Substitutions in a minibinder against a DUF756 domain-containing protein

The target is the DUF756 domain-containing protein from Amycolatopsis bartoniae: MLADCASGTGLLQVHAYNSADHSSDPSHYCFKVTGSSGYLRIEVPYAYQIRGDDHTVEATVTINGEDSTVAVAKNSWTGIGEGAGTDPATLVELRASS

The starting design is a minibinder of 71 residues: SNDDDDEGNLLELRPTFEKDANGKISTVTFTFVYKKGGETKTDSYTYDAKEISNQEAQRRAWAKFKAAAAQ

Modelled complex:
């Protein structure tokens, strides 16, 4: 579930600016899925990149009050919100499956 | 594990940022909603963002949550 980002490989990772002006240090969240599936409700403002692991991962984001899902690339970074060139996104859900 | 029942089953993670009068982030609060022993629990940990980085605050909050969930 929650993991130290220094703890190894195969982690789901999320980068966030936390604010509109990018004035603070960005946040880096890491999660370990230790089975075939995982689910986490979250609320990370100004999330801009998500890195997948070996699972099929879908992220739910909110942009201007509208939810949408993003397929997260396995073992690679996927841009969301500002990281995809759109208005800022809030990450509201991570769902992993095999 | 995605079903860490004895160490807490995390249901929700909510970082909240407050700004000072100059528009700079001054505090960060990490709220964890989780199940332990069949109960839903909520813990929050607040840090001064002017004294420590967001990453350090996150590391401390993770450690506090894991200790609380493991009791």
């Amino acid at each position: 579930m929650l993991a130290d980002c220094a703890s190894g490989t195969g982690l789901l990772q999320v980068h966030a600016y936390n604010s509109a002006d990018h004035s603070s240090d960005p946040s880096h969240y890491c999660f370990k899925v230790t089975g075939s599936s995982g689910y986490l409700r979250i609320e990370v403002p100004y999330a801009y990149q998500i890195r997948g692991d070996d699972h099929t991962v879908e992220a739910t984001v909110t942009i201007n009050g509208e939810d949408s899902t993003v397929a997260v690339a396995k073992n690679s970074w996927t841009g969301i919100g500002e990281g995809a060139g759109t208005d800022p996104a809030t990450l509201v859900e991570l769902r992993a499956s095999s | 594990s995605n079903d860490d029942d004895d160490e807490g089953n995390l249901l929700e993670l909510r970082p909240t940022f407050e700004k000072d009068a100059n528009g700079k982030i001054s505090t960060v609060t990490f709220t964890f909603v989780y199940k332990k022993g069949g109960e839903t629990k909520t813990d929050s940990y607040t840090y001064d963002a002017k004294e420590i980085s967001n990453q350090e605050a996150q590391r401390r909050a993770w450690a506090k949550f894991k200790a609380a969930a493991a009791q």

Every structure and every outcome below is a computed view of the interface, not a laboratory measurement.

1. What does Glu12 to Leu do in the first strand of the starting design?

Prediction: It makes no real difference to predicted affinity, so the starting design remains the best design so far. Binder Glu12 packs on target Arg41 but lies close to target Glu43, which has the same charge. Leu12 packs on target Ile42 instead. The whole pose shifts, and binder Leu10, Leu11 and Leu13 each lose a contact, while binder Arg59 gains a salt bridge with target Asp4. The gains and losses probably offset each other.

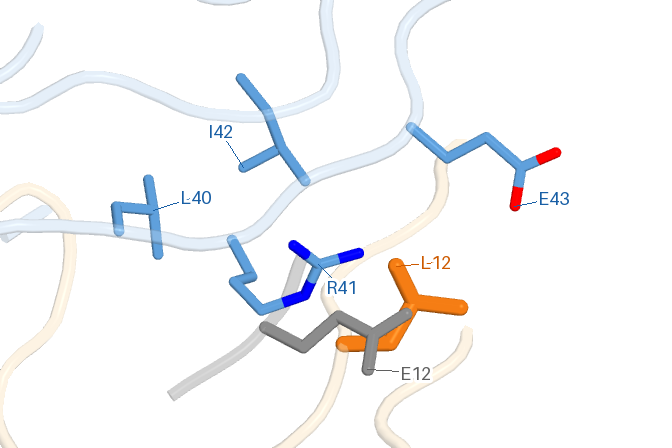
Glu12 to Leu, with the old side chain in gray, the new one in orange and target residues Leu40, Arg41, Ile42 and Glu43 in blue. Dashes in these pictures mark polar contacts in a single prediction; the discussion ignores those that don't recur across predictions.

2. How does the starting design respond to Phe17 to Met, near the end of the same strand?

Prediction: The design is predicted to bind worse, and the substitution is dropped. Binder Phe17 packs on target Asn18 and Pro45. With Met17 the model settles on no reliable placement, so no replacement contacts can be read. Losing the flat aromatic ring may weaken the packing here.

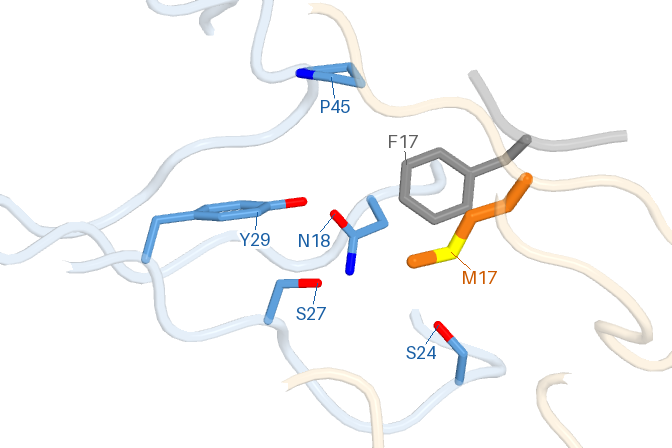
Phe17 to Met, shown with target residues Asn18, Ser24, Ser27, Tyr29 and Pro45.

3. And if the substitution at that position is Phe17 to Val, again in the starting design?

Prediction: Predicted affinity is lower, and Phe17 stays. The contacts at stake are the same, target Asn18 and Pro45, and once more the new complex is not placed with confidence. Valine is much smaller than phenylalanine, so it may fill less of the space in this setting.

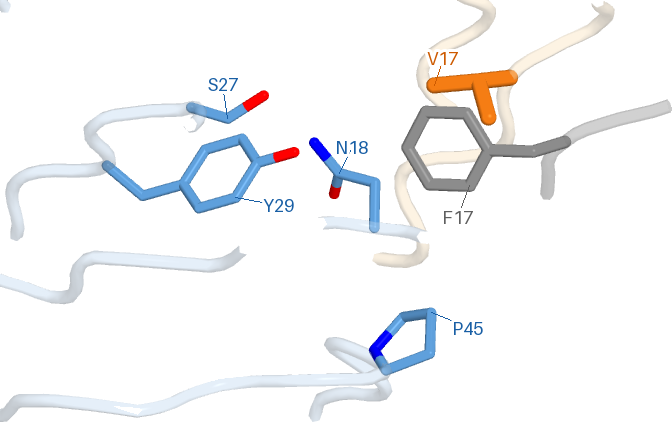
Phe17 to Val in the starting design, shown with target residues Asn18, Ser27, Tyr29 and Pro45.

4. What if two substitutions are made together, Lys19 to Glu in the first strand and Phe65 to Tyr in the first helix?

Prediction: The pair is predicted to bind worse and is not kept. Binder Lys19 only grazes target Ser19, whereas binder Phe65 packs on target Leu2. The computed pose of the variant is uncertain. Tyrosine brings a polar hydroxyl to a greasy contact, and glutamate reverses a charge; either could contribute, but the two are not tested apart.

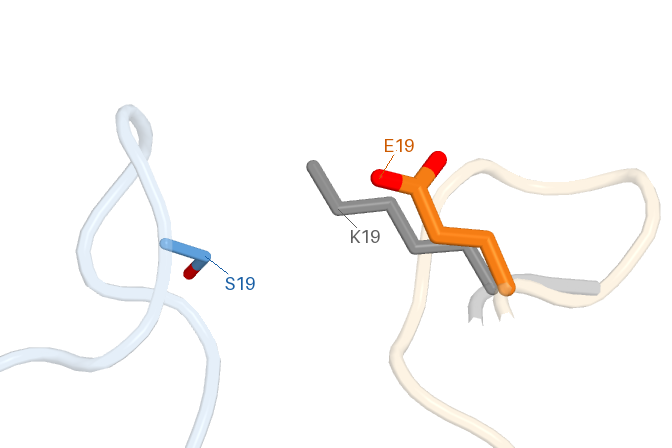
Lys19 to Glu, with the variant laid onto the earlier design's pose, beside target residue Ser19.

5. Can Leu13, in the middle of the first strand, be trimmed by Leu13 to Val?

Prediction: Predicted affinity is lower, so Leu13 remains. This binder residue packs on target Phe31 and Ile42, and its backbone hydrogen-bonds with the backbones of target Arg41 and Glu43. No dependable pose emerges for Val13. Both side chains are hydrophobic, so the smaller size of valine is the likelier problem.

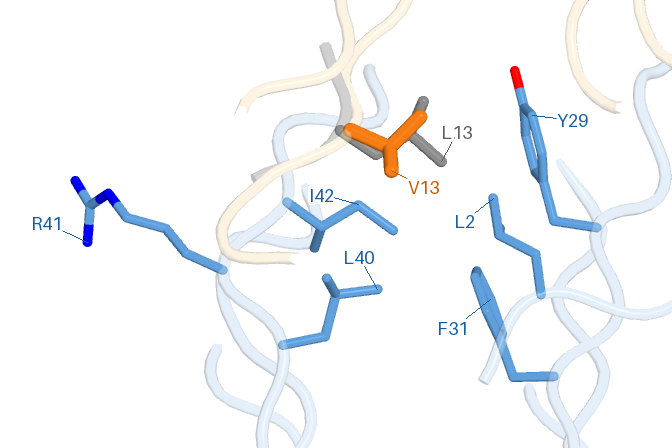
Leu13 to Val, with the variant laid onto the earlier design's pose, near target residues Leu2, Tyr29, Phe31, Leu40, Arg41 and Ile42.

6. What follows from changing the flexible start of the binder with Ser1 to Ile and Asn2 to His?

Prediction: This design is predicted to bind worse, and both original residues are retained. Neither Ser1 nor Asn2 holds a steady contact with the target beforehand, and the variant has no trustworthy pose. The contacts therefore do not explain the drop, nor do they show which substitution matters.

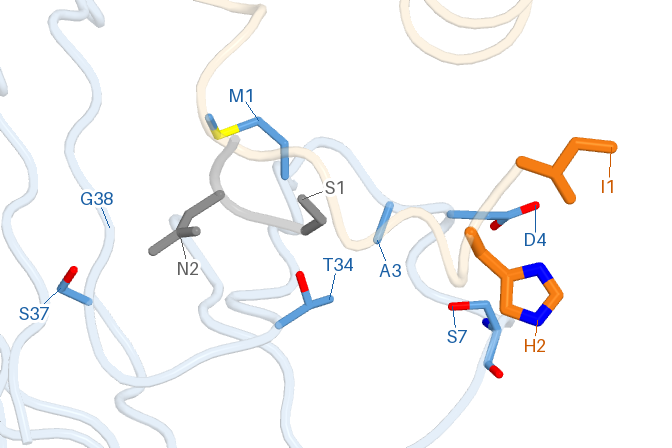
Ser1 to Ile and Asn2 to His, with the variant laid onto the earlier design's pose, near target residues Met1, Ala3, Asp4, Ser7, Thr34, Ser37 and Gly38.

7. Does the first strand accept Arg14 to Thr?

Prediction: It is predicted to bind worse, and Arg14 stays. Binder Arg14 packs on target Glu43, an oppositely charged partner. Threonine is shorter and uncharged, so it probably gives up that attraction, though the variant's own contacts cannot be read with confidence.

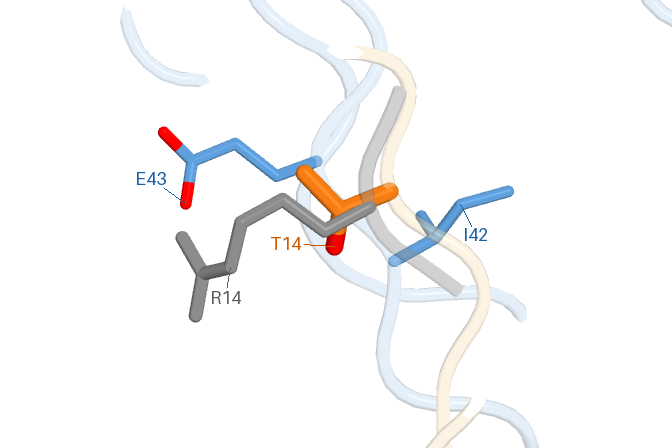
Arg14 to Thr, with the variant laid onto the earlier design's pose, near target residues Ile42 and Glu43.

8. What does a larger side chain do in the loop after the first strand, through Ile25 to Phe?

Prediction: Predicted affinity is lower, and the starting design is still the best design so far. Binder Ile25 packs on target Ser24, a small polar residue. The bulkier aromatic ring may fit poorly beside it, but the model commits to no clear pose that would show this.

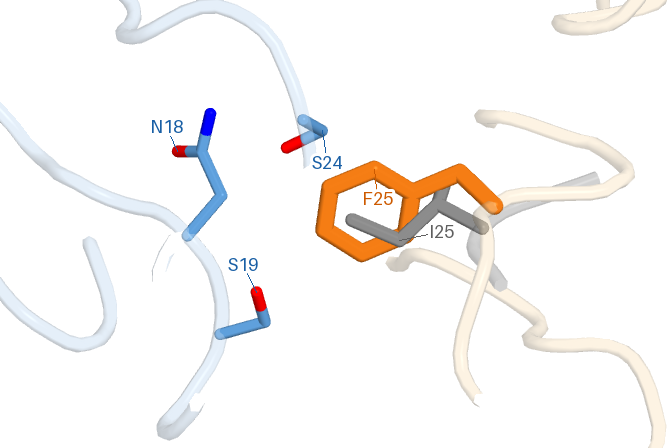
Ile25 to Phe, with the variant laid onto the earlier design's pose, near target residues Asn18, Ser19 and Ser24.

9. What happens when Glu12 to Leu returns, this time joined by Pro15 to Val in the same strand?

Prediction: The pair is predicted to bind better, and both substitutions are carried forward. Leu12 now packs on target Arg41 and Ile42. Pro15 packs on target Tyr29 and Val44; Val15 keeps Tyr29 and adds a backbone-to-backbone hydrogen bond with target Glu43. The pose shifts, and some contacts from binder Leu11, Ile25 and Asn54 disappear. Valine generally suits a strand better than proline, which may help. Glu12 to Leu alone made no real difference, but Pro15 to Val is never tested alone, so the gain belongs to the pair.

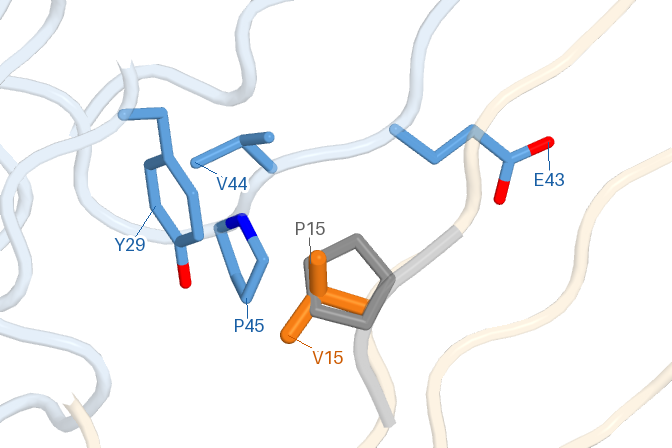
Pro15 to Val, shown with target residues Tyr29, Glu43, Val44 and Pro45.

10. Starting from that new best, what do Ser1 to Leu and Val15 to Leu do together?

Prediction: Predicted affinity is much lower, and Ser1 and Val15 are restored. Binder Ser1 has only a light touch on target Ser37 and Gly38, while Val15 has the Tyr29 packing and the Glu43 backbone bond just described. The new pose is not credible enough to read. Leucine's extra bulk at position 15 may disturb the strand, but the Ser1 substitution could share the blame.

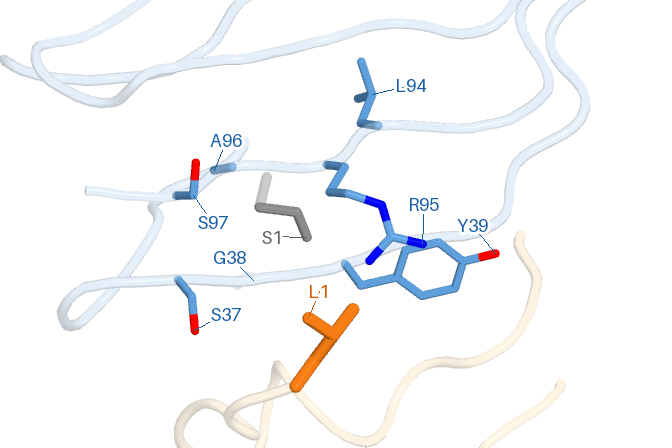
Ser1 to Leu, with the variant laid onto the earlier design's pose, near target residues Ser37, Gly38, Tyr39, Leu94, Arg95, Ala96 and Ser97.

11. How does the best design so far take Leu10 to Met in the first strand with Gln58 to Phe in the first helix?

Prediction: It is predicted to bind worse, so neither substitution is kept. Binder Leu10 packs on target Leu2 and Leu40. Binder Gln58 packs on target Tyr29, and its side chain hydrogen-bonds to the backbone of target His28. Phenylalanine's side chain cannot make that hydrogen bond, a plausible cost, although the pair is not separated and its pose is unclear.

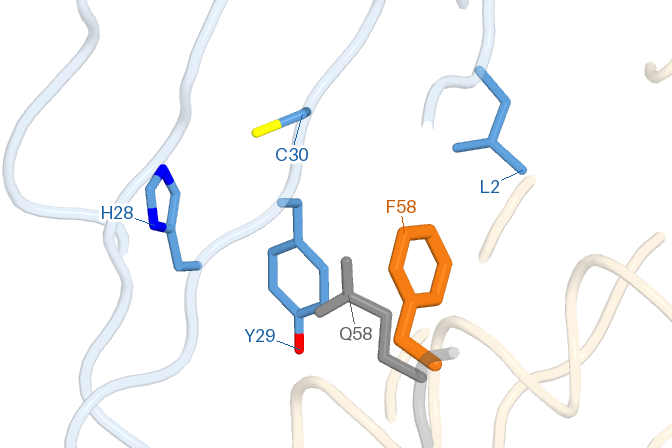
Gln58 to Phe, shown with target residues Leu2, His28, Tyr29 and Cys30.

12. What if the charge at position 14 is reversed, by Arg14 to Glu?

Prediction: The design is predicted to bind much worse, and Arg14 stays. In the best design so far, binder Arg14 packs on target Glu43 and forms a salt bridge with it. Glu14 would put a negative charge opposite another negative charge, so repulsion is the likely reason. The model finds no firm pose for this variant.

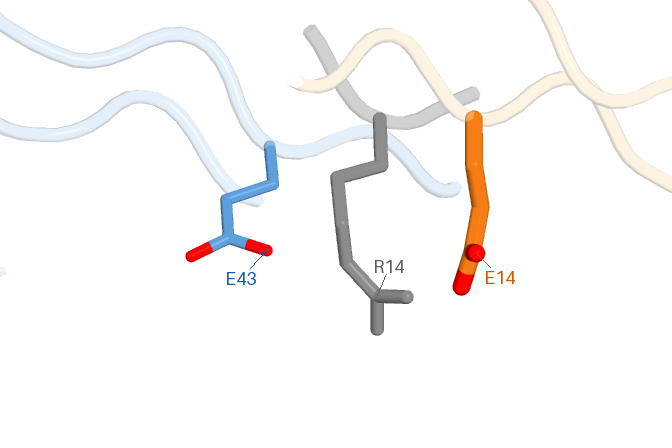
Arg14 to Glu, shown with target residue Glu43.

13. Does Asn2 to Asp, in the loop at the start of the binder, change anything?

Prediction: Predicted affinity is essentially unchanged, and Asn2 is kept. Binder Asn2 makes only marginal contact with target Gly38 and Tyr39, and Asp2 makes no lasting contact at all. With so little at stake, a flat result is unsurprising.

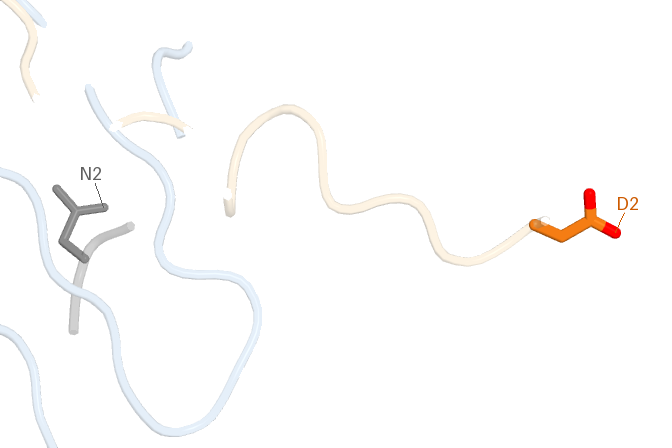
Asn2 to Asp, with the old binder laid onto the new pose; no target residue lies close enough to be drawn.

14. What does Phe17 to Val do now that Leu12 and Val15 are in place?

Prediction: The design is predicted to bind much better, and Val17 is carried forward. Phe17 packs on target Asn18 and Pro45; Val17 keeps only Asn18. Elsewhere, binder Ile25 gains packing on target Asn18, binder Phe30 packs on target Tyr29, and the side chain of binder Asn54 hydrogen-bonds to the backbone of target Asn18. The smaller side chain may let the surroundings settle closer. The same substitution lowered predicted affinity in the starting design, so its value depends on the rest of the binder, and the contacts do not fully explain why.

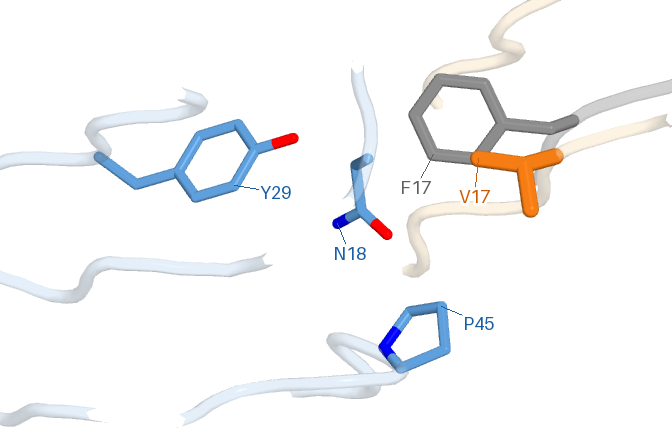
Phe17 to Val in the improved design, shown with target residues Asn18, Tyr29 and Pro45.

15. Can the first residue be put to work by Ser1 to Met?

Prediction: Predicted affinity is lower, and Ser1 stays. Yet Ser1 has no steady target contact, whereas Met1 of the binder packs on target Leu12, Tyr39 and Leu94 and forms a backbone-to-backbone hydrogen bond with Tyr39. Binder Asn2 also gains hydrogen bonds to the backbones of target Thr34 and Ser37. The one listed loss is a hydrogen bond between binder Asn54 and target Ser27. The contacts do not account for this result: more of them does not guarantee a better prediction.

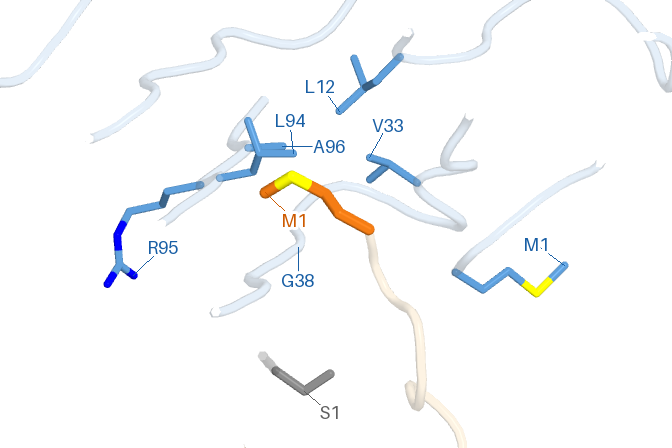
Ser1 to Met, with the old binder laid onto the new pose, near target residues Met1, Leu12, Val33, Gly38, Leu94, Arg95 and Ala96.

16. What about the neighboring position, with Asn2 to Phe?

Prediction: This design is predicted to bind better, and Phe2 is carried forward. Asn2 only skims target Thr34, Ser37 and Gly38. Phe2 packs on target Leu12, Phe31, Val33, Gly38, Tyr39, Leu40 and Leu94, and its backbone hydrogen-bonds with that of target Met1. Binder Ser1 gains backbone hydrogen bonds with target Thr34 and Ser37. A large aromatic side chain probably suits this mostly hydrophobic patch far better than a small polar one.

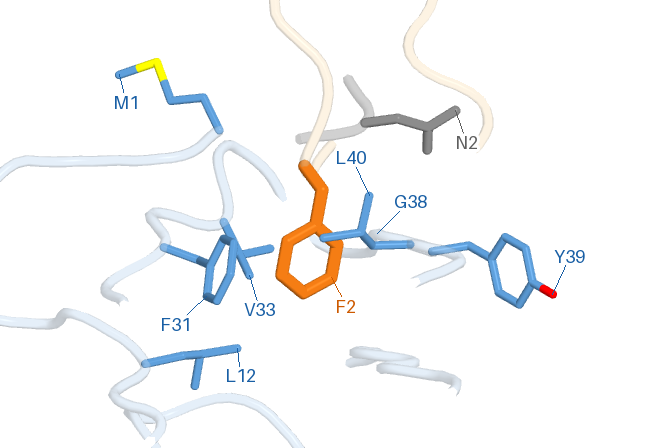
Asn2 to Phe, with the old binder laid onto the new pose, near target residues Met1, Leu12, Phe31, Val33, Gly38, Tyr39 and Leu40.

17. Does the first helix tolerate Gln58 to Asn, which shortens the side chain but keeps its amide?

Prediction: It is predicted to bind much worse, and Gln58 stays. Surprisingly, Asn58 retains both the hydrogen bond to the backbone of target His28 and the packing on target Tyr29. The losses lie elsewhere: the backbone bond from binder Phe2 to target Met1, the packing of binder Val15 on target Val44, and the hydrogen bond from binder Asn54 to target Ser27. The shorter side chain may pull the helix slightly out of place, but the contacts alone do not settle the matter.

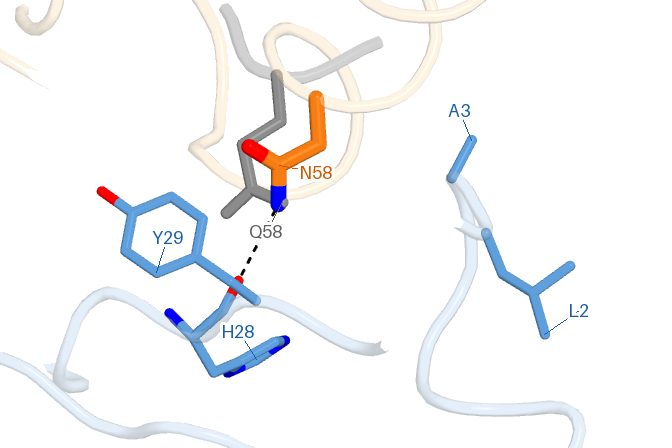
Gln58 to Asn, shown with target residues Leu2, Ala3, His28 and Tyr29.

Which design is the overall best?

Prediction: It is the one carrying Asn2 to Phe, Glu12 to Leu, Pro15 to Val and Phe17 to Val, and it is predicted to bind much better than the starting design: SFDDDDEGNLLLLRVTVEKDANGKISTVTFTFVYKKGGETKTDSYTYDAKEISNQEAQRRAWAKFKAAAAQ

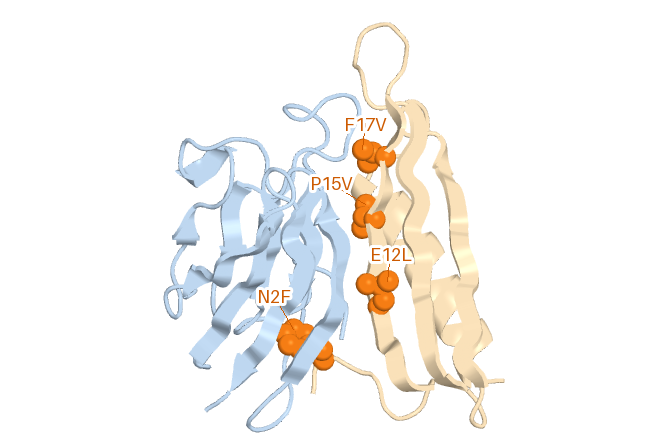
The whole final complex, with the target in pale blue, the binder in pale orange and the side chains that differ from the start as orange spheres.

What does this target want from a binder?

The predictions favor a first strand that pairs with target residues 41 to 43 and presents mostly hydrophobic side chains. Leucine is favored over valine at position 13, while leucine at 12 and valine at 15 are supported as a pair. Position 14 wants a positive charge facing target Glu43: threonine is predicted to be worse there, and glutamate much worse. Valine at 17 is favored only once Leu12 and Val15 are present.

At position 2, a large aromatic side chain covers the target's hydrophobic patch, while aspartate adds nothing. In the helix, Gln58 is best left alone; asparagine is predicted to be much worse, and phenylalanine did poorly alongside a second substitution. Asn54 contacts the target around Asp25 and Ser27 but is never varied.

The predictions advise against a negative charge at 14, phenylalanine at 25, and hydrophobic replacements for Ser1, although only methionine was tried there by itself. The cautions about leucine at 15, glutamate at 19 and tyrosine at 65 are weaker, because each came with another substitution.